# Substitutions in a minibinder against a bacterial HD domain-containing protein

The binder covers a largely helical surface of a bacterial HD domain-containing protein, where a hydrophobic patch is bordered by polar and charged residues. All structures and outcomes here are computed, not measured, with each substitution's effect inferred from a model's assessment of the predicted interface.

Target sequence: MVTTTGIIELFFRRGDSEYGGEAVTQREHALQAASLALQADAKPSLIVAALLHDVGHLLHDLPDDAPDSGVDDHHESSGYHFLRPLFPDAVTEPVRMHVAAKRYLCAIDPDYRDSLSEPSRVSLELQGGPMTAEEAERFIGQPFAEDAVRLRKWDDEAKIAGLETPPLERFAEFLDQVLASEARQ

Starting binder sequence: MSDEKLTPEERAVYRIEQFDPDKMTDLDELRGMMNFFEFFAEYFGGKESEAYKRTRRRIEELEREAKEAAQ

The predicted pose of the binder on its target:
């Protein structure tokens, strides 16, 4: 599938950049998140969402001072919109919501909030801090919110230097399956 | 397109046709679509497509307005 090939090529060409101050590349982070979803026996759409959740970070071709400006870069929003023409809501909604899922987890789970890495703590404040009780209730009531929470936990875990994962090509079949399921719309 | 069996590329064309950058103010949305057009240029016309040109023009307009507001 040409679109599957394009996604794989994106990670080969641009995936070597550093993931947010962590000891892994963007490609390594994506593969680790997708591998956790695969190990959890998640449905193909959620495995693909885990693979692609940070794609917005790979799309910076224009001059951009966002990384050093202290401004929330909204990578989940720009990635969501990049994916939306080709991928179903089951992929794109967890991607769009995974930053909000961090804010949700911080509101409902004190151990989660206390375990955040320093980069994640900084970005949490830029993104609006922990949710209020009312915001959390609205968040978890949305379609795909539980998937976004699962994705967020894998995202948090996917930063282990040198961890072996299946190669990108292992995930091509899931990309094909997800894209084929949209052929009737 | 009358064919119910659309390829992923054809489905994207349909969704893109519903996209109206002239009514949008969200730069993340506009940039995501710009990145889509540029990355998949082979299938969607790239920089020569009307959709690309309208989107770029809208981004430039909003960026100009933001720069003027910051002065």
């Amino acid at each position: 599938m040409v679109t599957t090939t394009g996604i794989i090529e994106l990670f080969f060409r641009r995936g070597d950049s550093e993931y947010g101050g962590e000891a892994v590349t963007q490609r390594e982070h994506a593969l680790q998140a997708a591998s956790l979803a695969l190990q959890a026996d998640a449905k193909p759409s959620l495995i693909v969402a885990a693979l692609l959740h940070d794609v917005g970070h790979l799309l910076h071709d224009l001059p951009d001072d966002a990384p050093d400006s202290g401004v929330d870069d909204h990578h989940e929003s720009s990635g969501y919109h990049f994916l939306r023409p080709l991928f179903p809501d089951a992929v794109t909604e967890p991607v769009r919501m995974h930053v909000a899922a961090k804010r949700y987890l911080c509101a409902i789970d004190p151990d989660y909030r206390d375990s955040l890495s320093e980069p994640s703590r900084v970005s949490l404040e830029l993104q609006g801090g922990p949710m209020t009780a009312e915001e959390a209730e609205r968040f978890i009531g949305q379609p795909f919110a539980e998937d976004a929470v699962r994705l967020r936990k894998w995202d948090d875990e996917a930063k282990i230097a040198g961890l072996e994962t299946p190669p990108l090509e292992r995930f091509a079949e899931f990309l094909d399956q997800v894209l084929a399921s949209e052929a009737r719309q | 397109m009358s064919d119910e069996k659309l390829t992923p590329e054809e489905r994207a064309v349909y969704r893109i046709e519903q996209f109206d950058p002239d009514k949008m103010t969200d730069l993340d949305e506009l940039r995501g679509m710009m990145n889509f057009f540029e990355f998949f240029a082979e299938y969607f016309g790239g920089k020569e497509s009307e959709a690309y040109k309208r989107t770029r023009r809208r981004i430039e307009e909003l960026e100009r307005e933001a720069k003027e507001a910051a002065q």

The 71-residue starting design is the first lead. Its first helix lies against target Pro85, Leu86 and Glu182, while its second runs from target His74 across Phe82 to Leu10.

1. The first mutant has valine in place of Ile16 and histidine in place of Met34, and predicted affinity is essentially unchanged. Neither position steadily contacts the target before or after, although the binder shifts. The starting design remains the current lead.

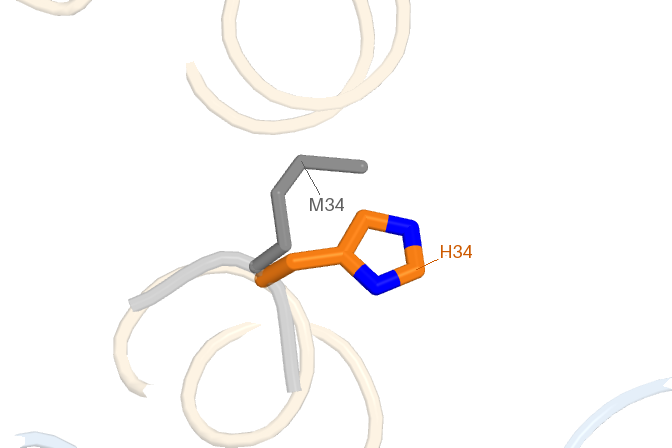
Histidine in place of Met34, with the old side chain gray and the new one orange; target residues, blue elsewhere, are too distant to be drawn. Dashes in these pictures mark polar contacts in a single prediction; some don't hold up in repeat predictions, and the text doesn't count them.

2. Valine in place of Ile16, alone, is predicted to be tolerated but brings no gain. Neither side chain makes lasting contact from this first-helix position, and the substitution is not kept.

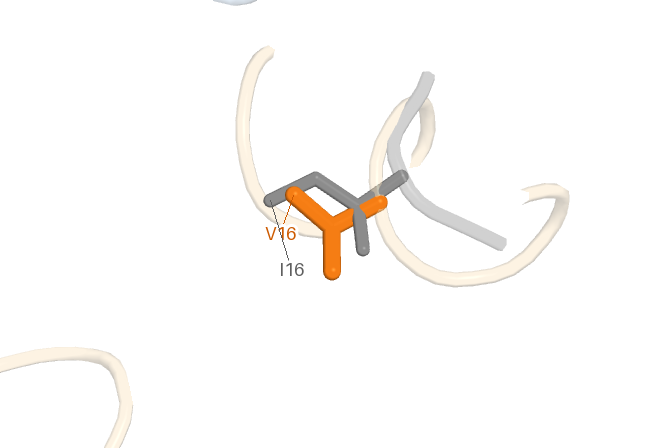
Valine in place of Ile16, with no target residue near enough to draw.

3. With leucine in place of Ala12, the modelled interaction gets weaker. Alanine rests against target Pro85 and Leu86, whereas the mutant cannot be placed reliably. The first helix probably sits too close here to accommodate a larger side chain.

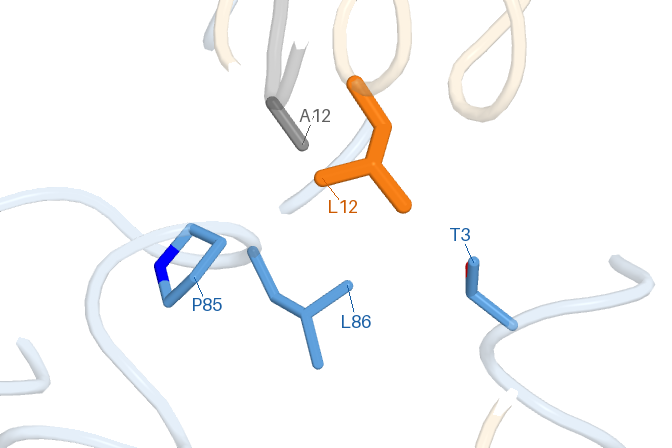
Leucine in place of Ala12, beside target Thr3, Pro85 and Leu86.

4. Arginine in place of Pro8 with methionine in place of Phe36 is predicted to be severely damaging. Pro8 originally meets target Leu179, and Phe36 covers target Phe82, Pro85 and Leu86. No dependable binding arrangement emerges, and disturbing either hydrophobic contact could be responsible.

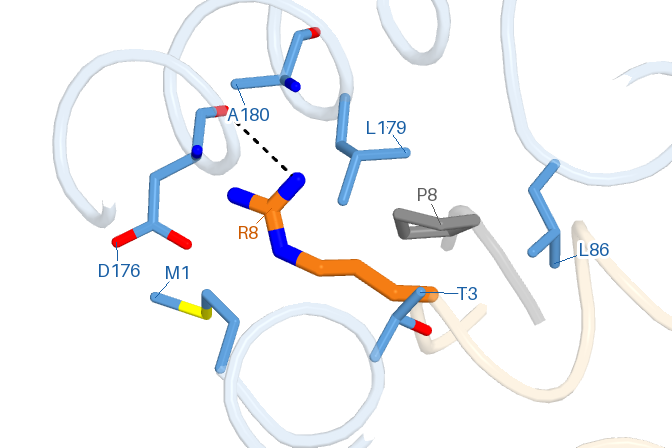
Arginine in place of Pro8, near target Met1, Leu86 and Leu179.

5. Histidine in place of Met34, glycine in place of Asn35 and methionine in place of Tyr52 together have a neutral predicted effect. Asn35 lies against target Leu59 and Phe82, while glycine only grazes the latter, and positions 34 and 52 stay unengaged. New hydrogen bonding between binder Glu9 and target Thr3 may offset the loss. The current lead stands.

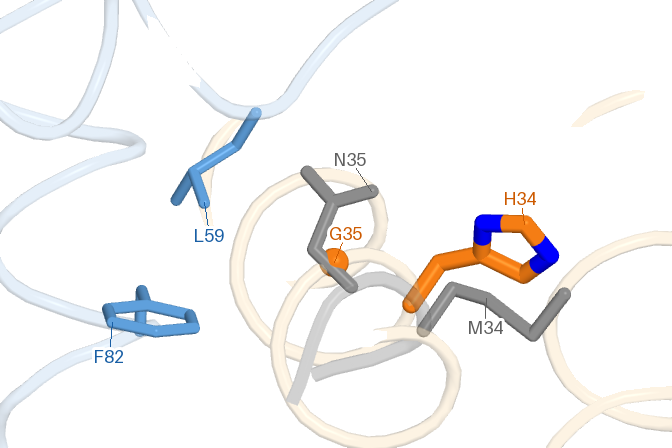
Glycine in place of Asn35 and histidine in place of Met34, with target Leu59 and Phe82.

6. With methionine in place of Lys5, glutamine in place of Arg11 and glutamate in place of Arg15, predicted affinity decreases. Lys5 is peripheral, but both arginines hydrogen-bond to the target backbone, and Arg15 forms a salt bridge with target Glu182. Reversing that charge is a plausible cause, though it is not isolated and the mutant's placement is uncertain.

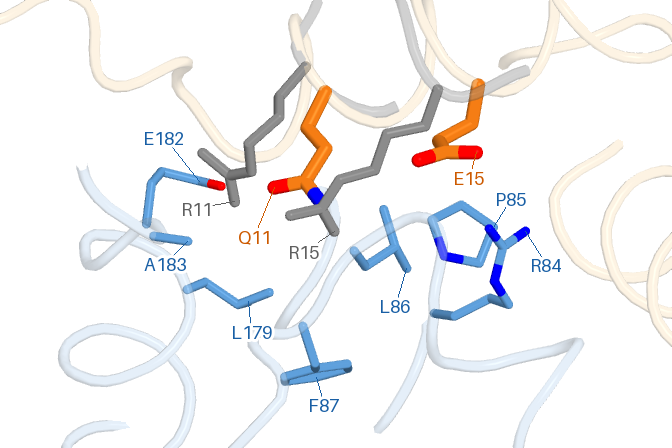
Glutamate in place of Arg15 and glutamine in place of Arg11, near target Arg84, Leu86 and Glu182.

7. A mutant with aspartate in place of Glu4, glutamate in place of Leu6 and phenylalanine in place of Pro8 is predicted to bind more weakly. Of the original residues, only Pro8 makes substantial contact, with target Leu179. Its loss may matter most, but without a reliable complex the cause stays open.

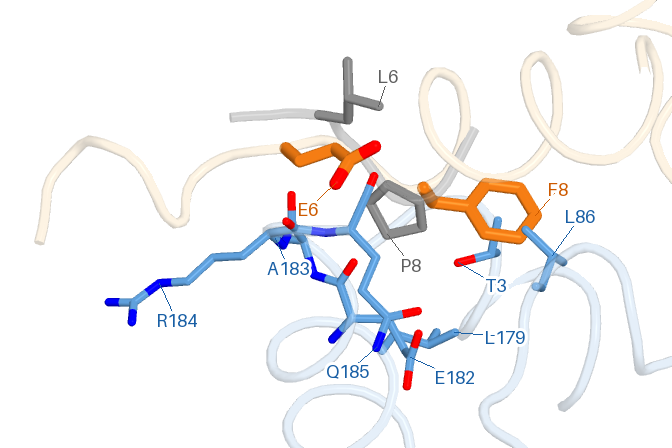
Phenylalanine in place of Pro8 and glutamate in place of Leu6, overlaid on the earlier design's pose near target Leu179 and Ala183.

8. Arginine in place of Phe36 has a strongly negative predicted effect. The ring extends from the second helix onto target Phe82, Pro85 and Leu86, and the mutant finds no convincing fit. This nonpolar patch probably cannot compensate for burying a charge.

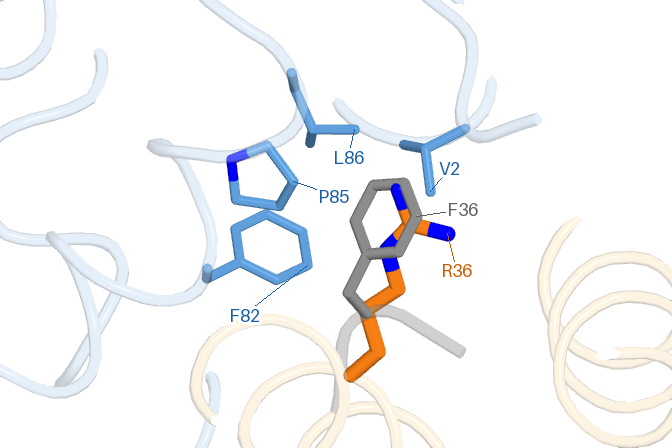
Arginine in place of Phe36, beside target Phe82, Pro85 and Leu86.

9. With histidine in place of Met34 and valine in place of both Phe39 and Tyr43, predicted affinity increases. Phe39 spans target Gly6, Leu10 and Phe82, of which Val39 keeps only Phe82. Val43 still meets target Val2, and His34 has no steady partner. Binder Phe40 now reaches target Thr3 and Ile7, suggesting that smaller neighbours let it settle closer. All three substitutions enter the current lead, their individual contributions unresolved.

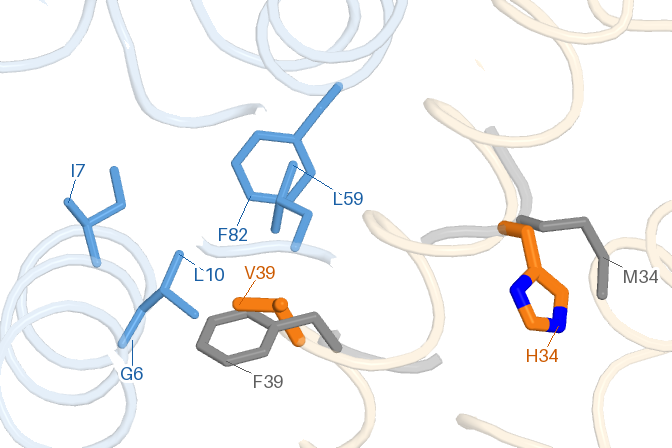
Valine in place of Phe39 and histidine in place of Met34, with target Gly6, Ile7, Leu10 and Phe82.

10. Tyrosine in place of Phe44 is predicted to be damaging. Neither ring steadily touches the target from this loop, yet binder Phe40 loses target Ile7 and binder Val43 loses target Val2. The added hydroxyl may act indirectly by rearranging the loop.

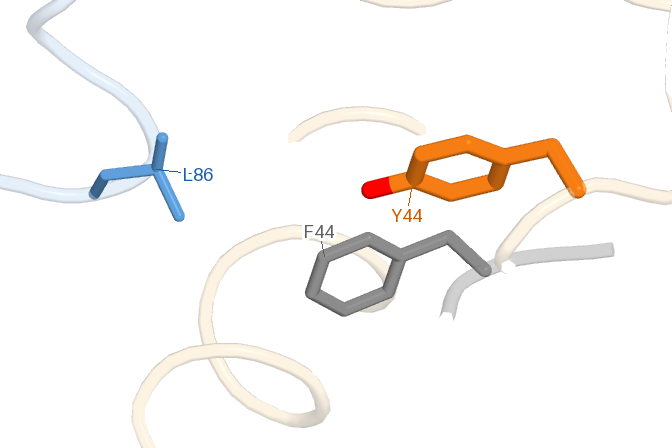
Tyrosine in place of Phe44, with target Leu86.

11. Glycine in place of Asn35 makes the modelled interaction stronger. Contact with target Leu59 fades, but the binder shifts so that its Glu38 forms a salt bridge with target Arg14 and its Val39 meets target Gly6. Removing the side chain may permit this repositioning. The benefit seems to depend on context, since mutant 5 includes the same glycine without gain. Gly35 is carried forward.

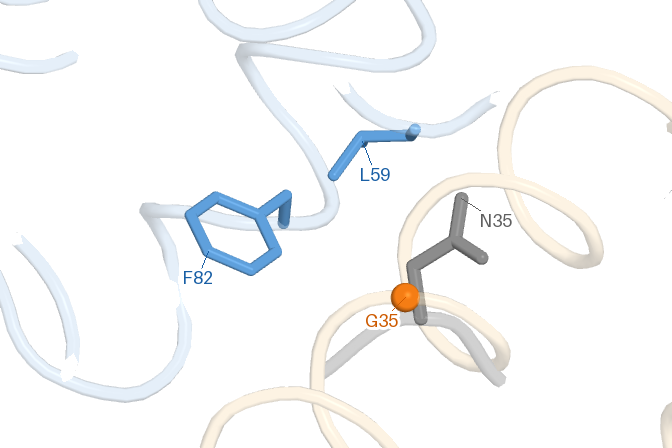
Glycine in place of Asn35, beside target Leu59 and Phe82.

12. Isoleucine in place of Glu29 with methionine in place of Arg31 leaves predicted affinity about level. Isoleucine lies against target His81 as glutamate does, while position 31 exchanges glancing contacts for packing against target His60. Added hydrophobicity seems to offer little at this end of the second helix, and neither substitution is retained.

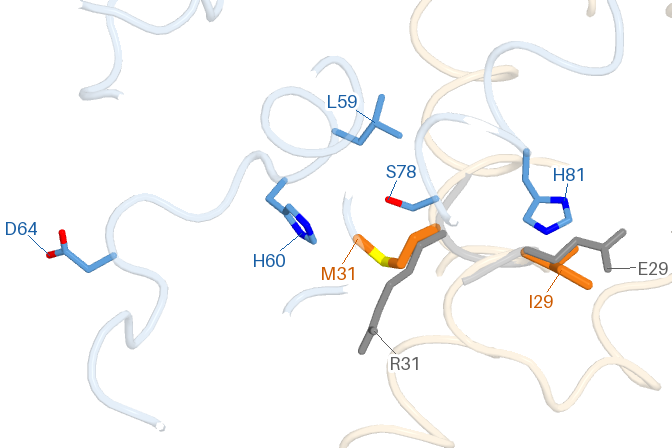
Methionine in place of Arg31 and isoleucine in place of Glu29, near target His60 and His81.

13. For valine in place of Ile16, serine in place of Met33 and phenylalanine in place of Val39, the predicted effect is negative. Position 16 stays unengaged, and serine loses methionine's contact with target Pro85. Phe39 leaves target Gly6 for Arg13 and Arg14, while binder Phe36 loses target Phe82. Either lost packing at 33 or bulk at 39 could explain the result.

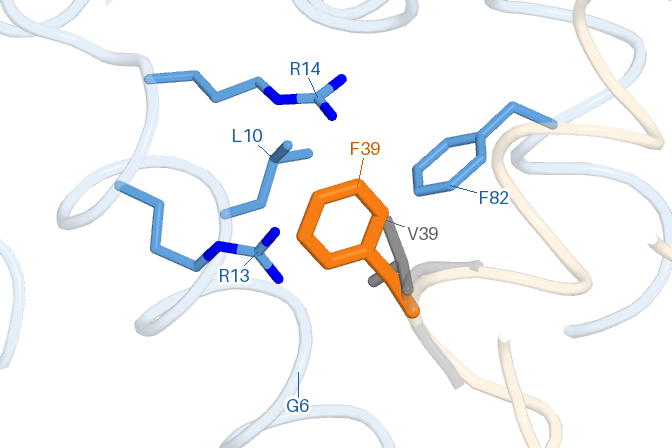
Phenylalanine in place of Val39, among target Gly6, Leu10, Arg13, Arg14 and Phe82.

14. The mutant with valine in place of Ile16 and lysine in place of Arg56 is predicted to bind more tightly, and becomes the current lead. Val16 now touches target Pro85, while lysine in the third helix gives up arginine's salt bridge with target Asp61. These contacts do not fully explain the gain, particularly as Val16 alone is neutral in mutant 2.

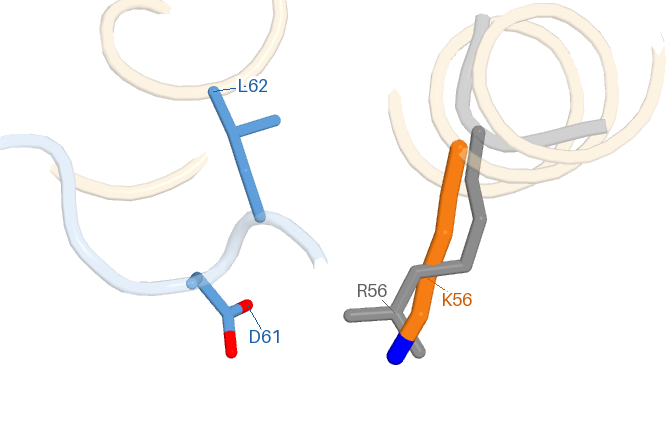
Lysine in place of Arg56, with target Asp61 and Leu62.

15. Glutamate in place of Leu6, lysine in place of Arg15 and tyrosine in place of Phe40 weaken the modelled interaction. Glu6 merely brushes the target, and Lys15 lacks arginine's salt bridge with target Glu182. Tyr40 hydrogen-bonds to the backbone of target Thr3 but loses target Ile7 and Phe82. The losses at 15 or 40 probably outweigh the new bonding.

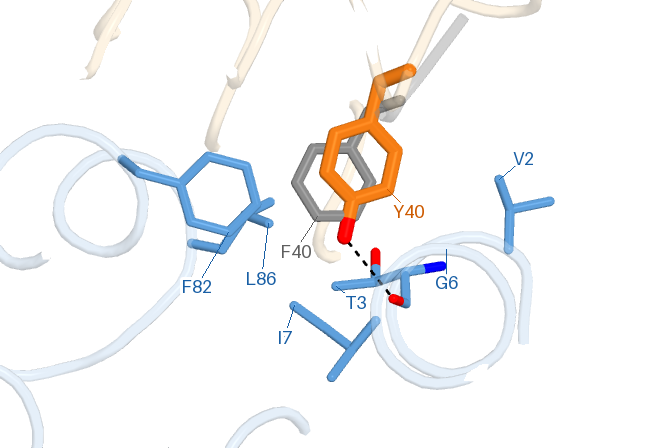
Tyrosine in place of Phe40, among target Thr3, Ile7, Phe82 and Leu86.

16. With lysine in place of Pro8, glutamate in place of Arg11 and methionine in place of Arg31, predicted affinity decreases. Lys8 keeps target Leu179 but loses Met1, and position 31 moves from target Leu62 to His60. Glu11 pairs with target Arg184, giving up arginine's packing and its hydrogen bond to the backbone of target Leu179. The new salt bridge apparently does not cover the combined losses.

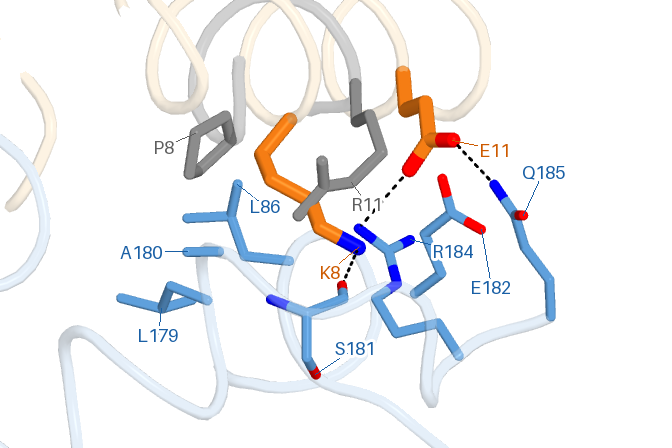
Lysine in place of Pro8 and glutamate in place of Arg11, near target Leu179, Glu182 and Arg184.

17. Serine in place of Met33 with phenylalanine in place of Val39 is predicted to be highly damaging. Position 33 again loses target Pro85, and Phe39 again leaves target Gly6 and reaches Arg13 and Arg14. Binder Phe40 also loses target Ile7. This reinforces mutant 13, although the two substitutions remain unseparated.

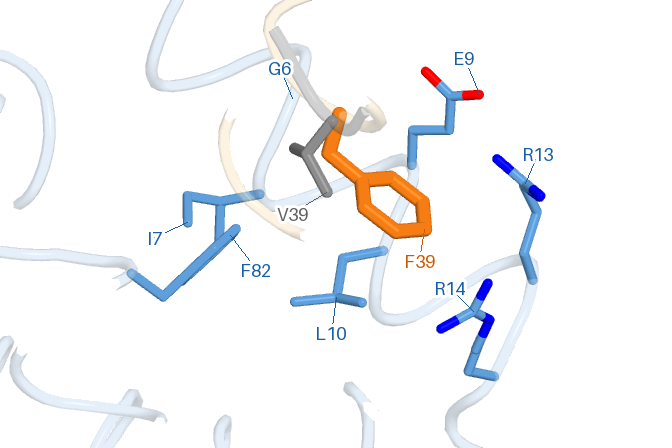
Phenylalanine in place of Val39, with target Glu9, Leu10, Arg13, Arg14 and Phe82.

The best design is mutant 14, predicted to bind far more tightly than the start through a confidently modelled interface. It carries Val16, His34, Gly35, Val39, Val43 and Lys56.

Final binder sequence: MSDEKLTPEERAVYRVEQFDPDKMTDLDELRGMHGFFEVFAEVFGGKESEAYKRTKRRIEELEREAKEAAQ

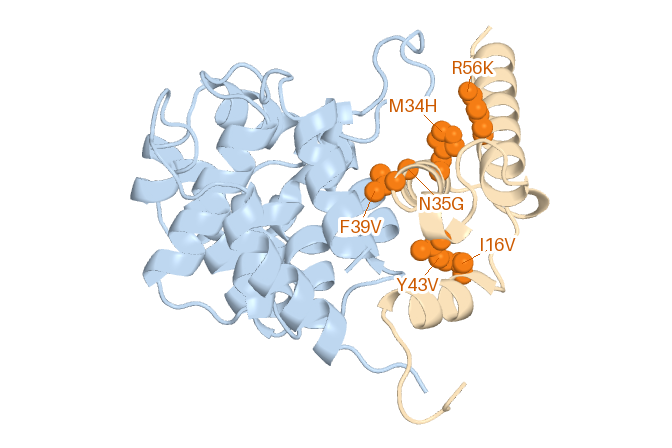
The final complex, with the target pale blue, the binder pale orange and side chains that differ from the start as orange spheres.

The predictions favor a hydrophobic centre, with binder Phe36 and Phe40 over target Phe82 and Leu86, and binder Met33 and a small Ala12 against target Pro85. Nearby, they favor compact side chains in combination: glycine at 35 and valines at 39 and 43. At the rim, the preferred binder keeps Pro8 against target Leu179, arginines at 11 and 15 beside target Glu182, and Glu38 paired with target Arg14. The clearest things to avoid in the binder are arginine at 36, added bulk at 12 and tyrosine at 44. Evidence from combined substitutions also argues against replacing Pro8, acidic residues at 11 or 15, tyrosine at 40, and serine at 33 together with phenylalanine at 39.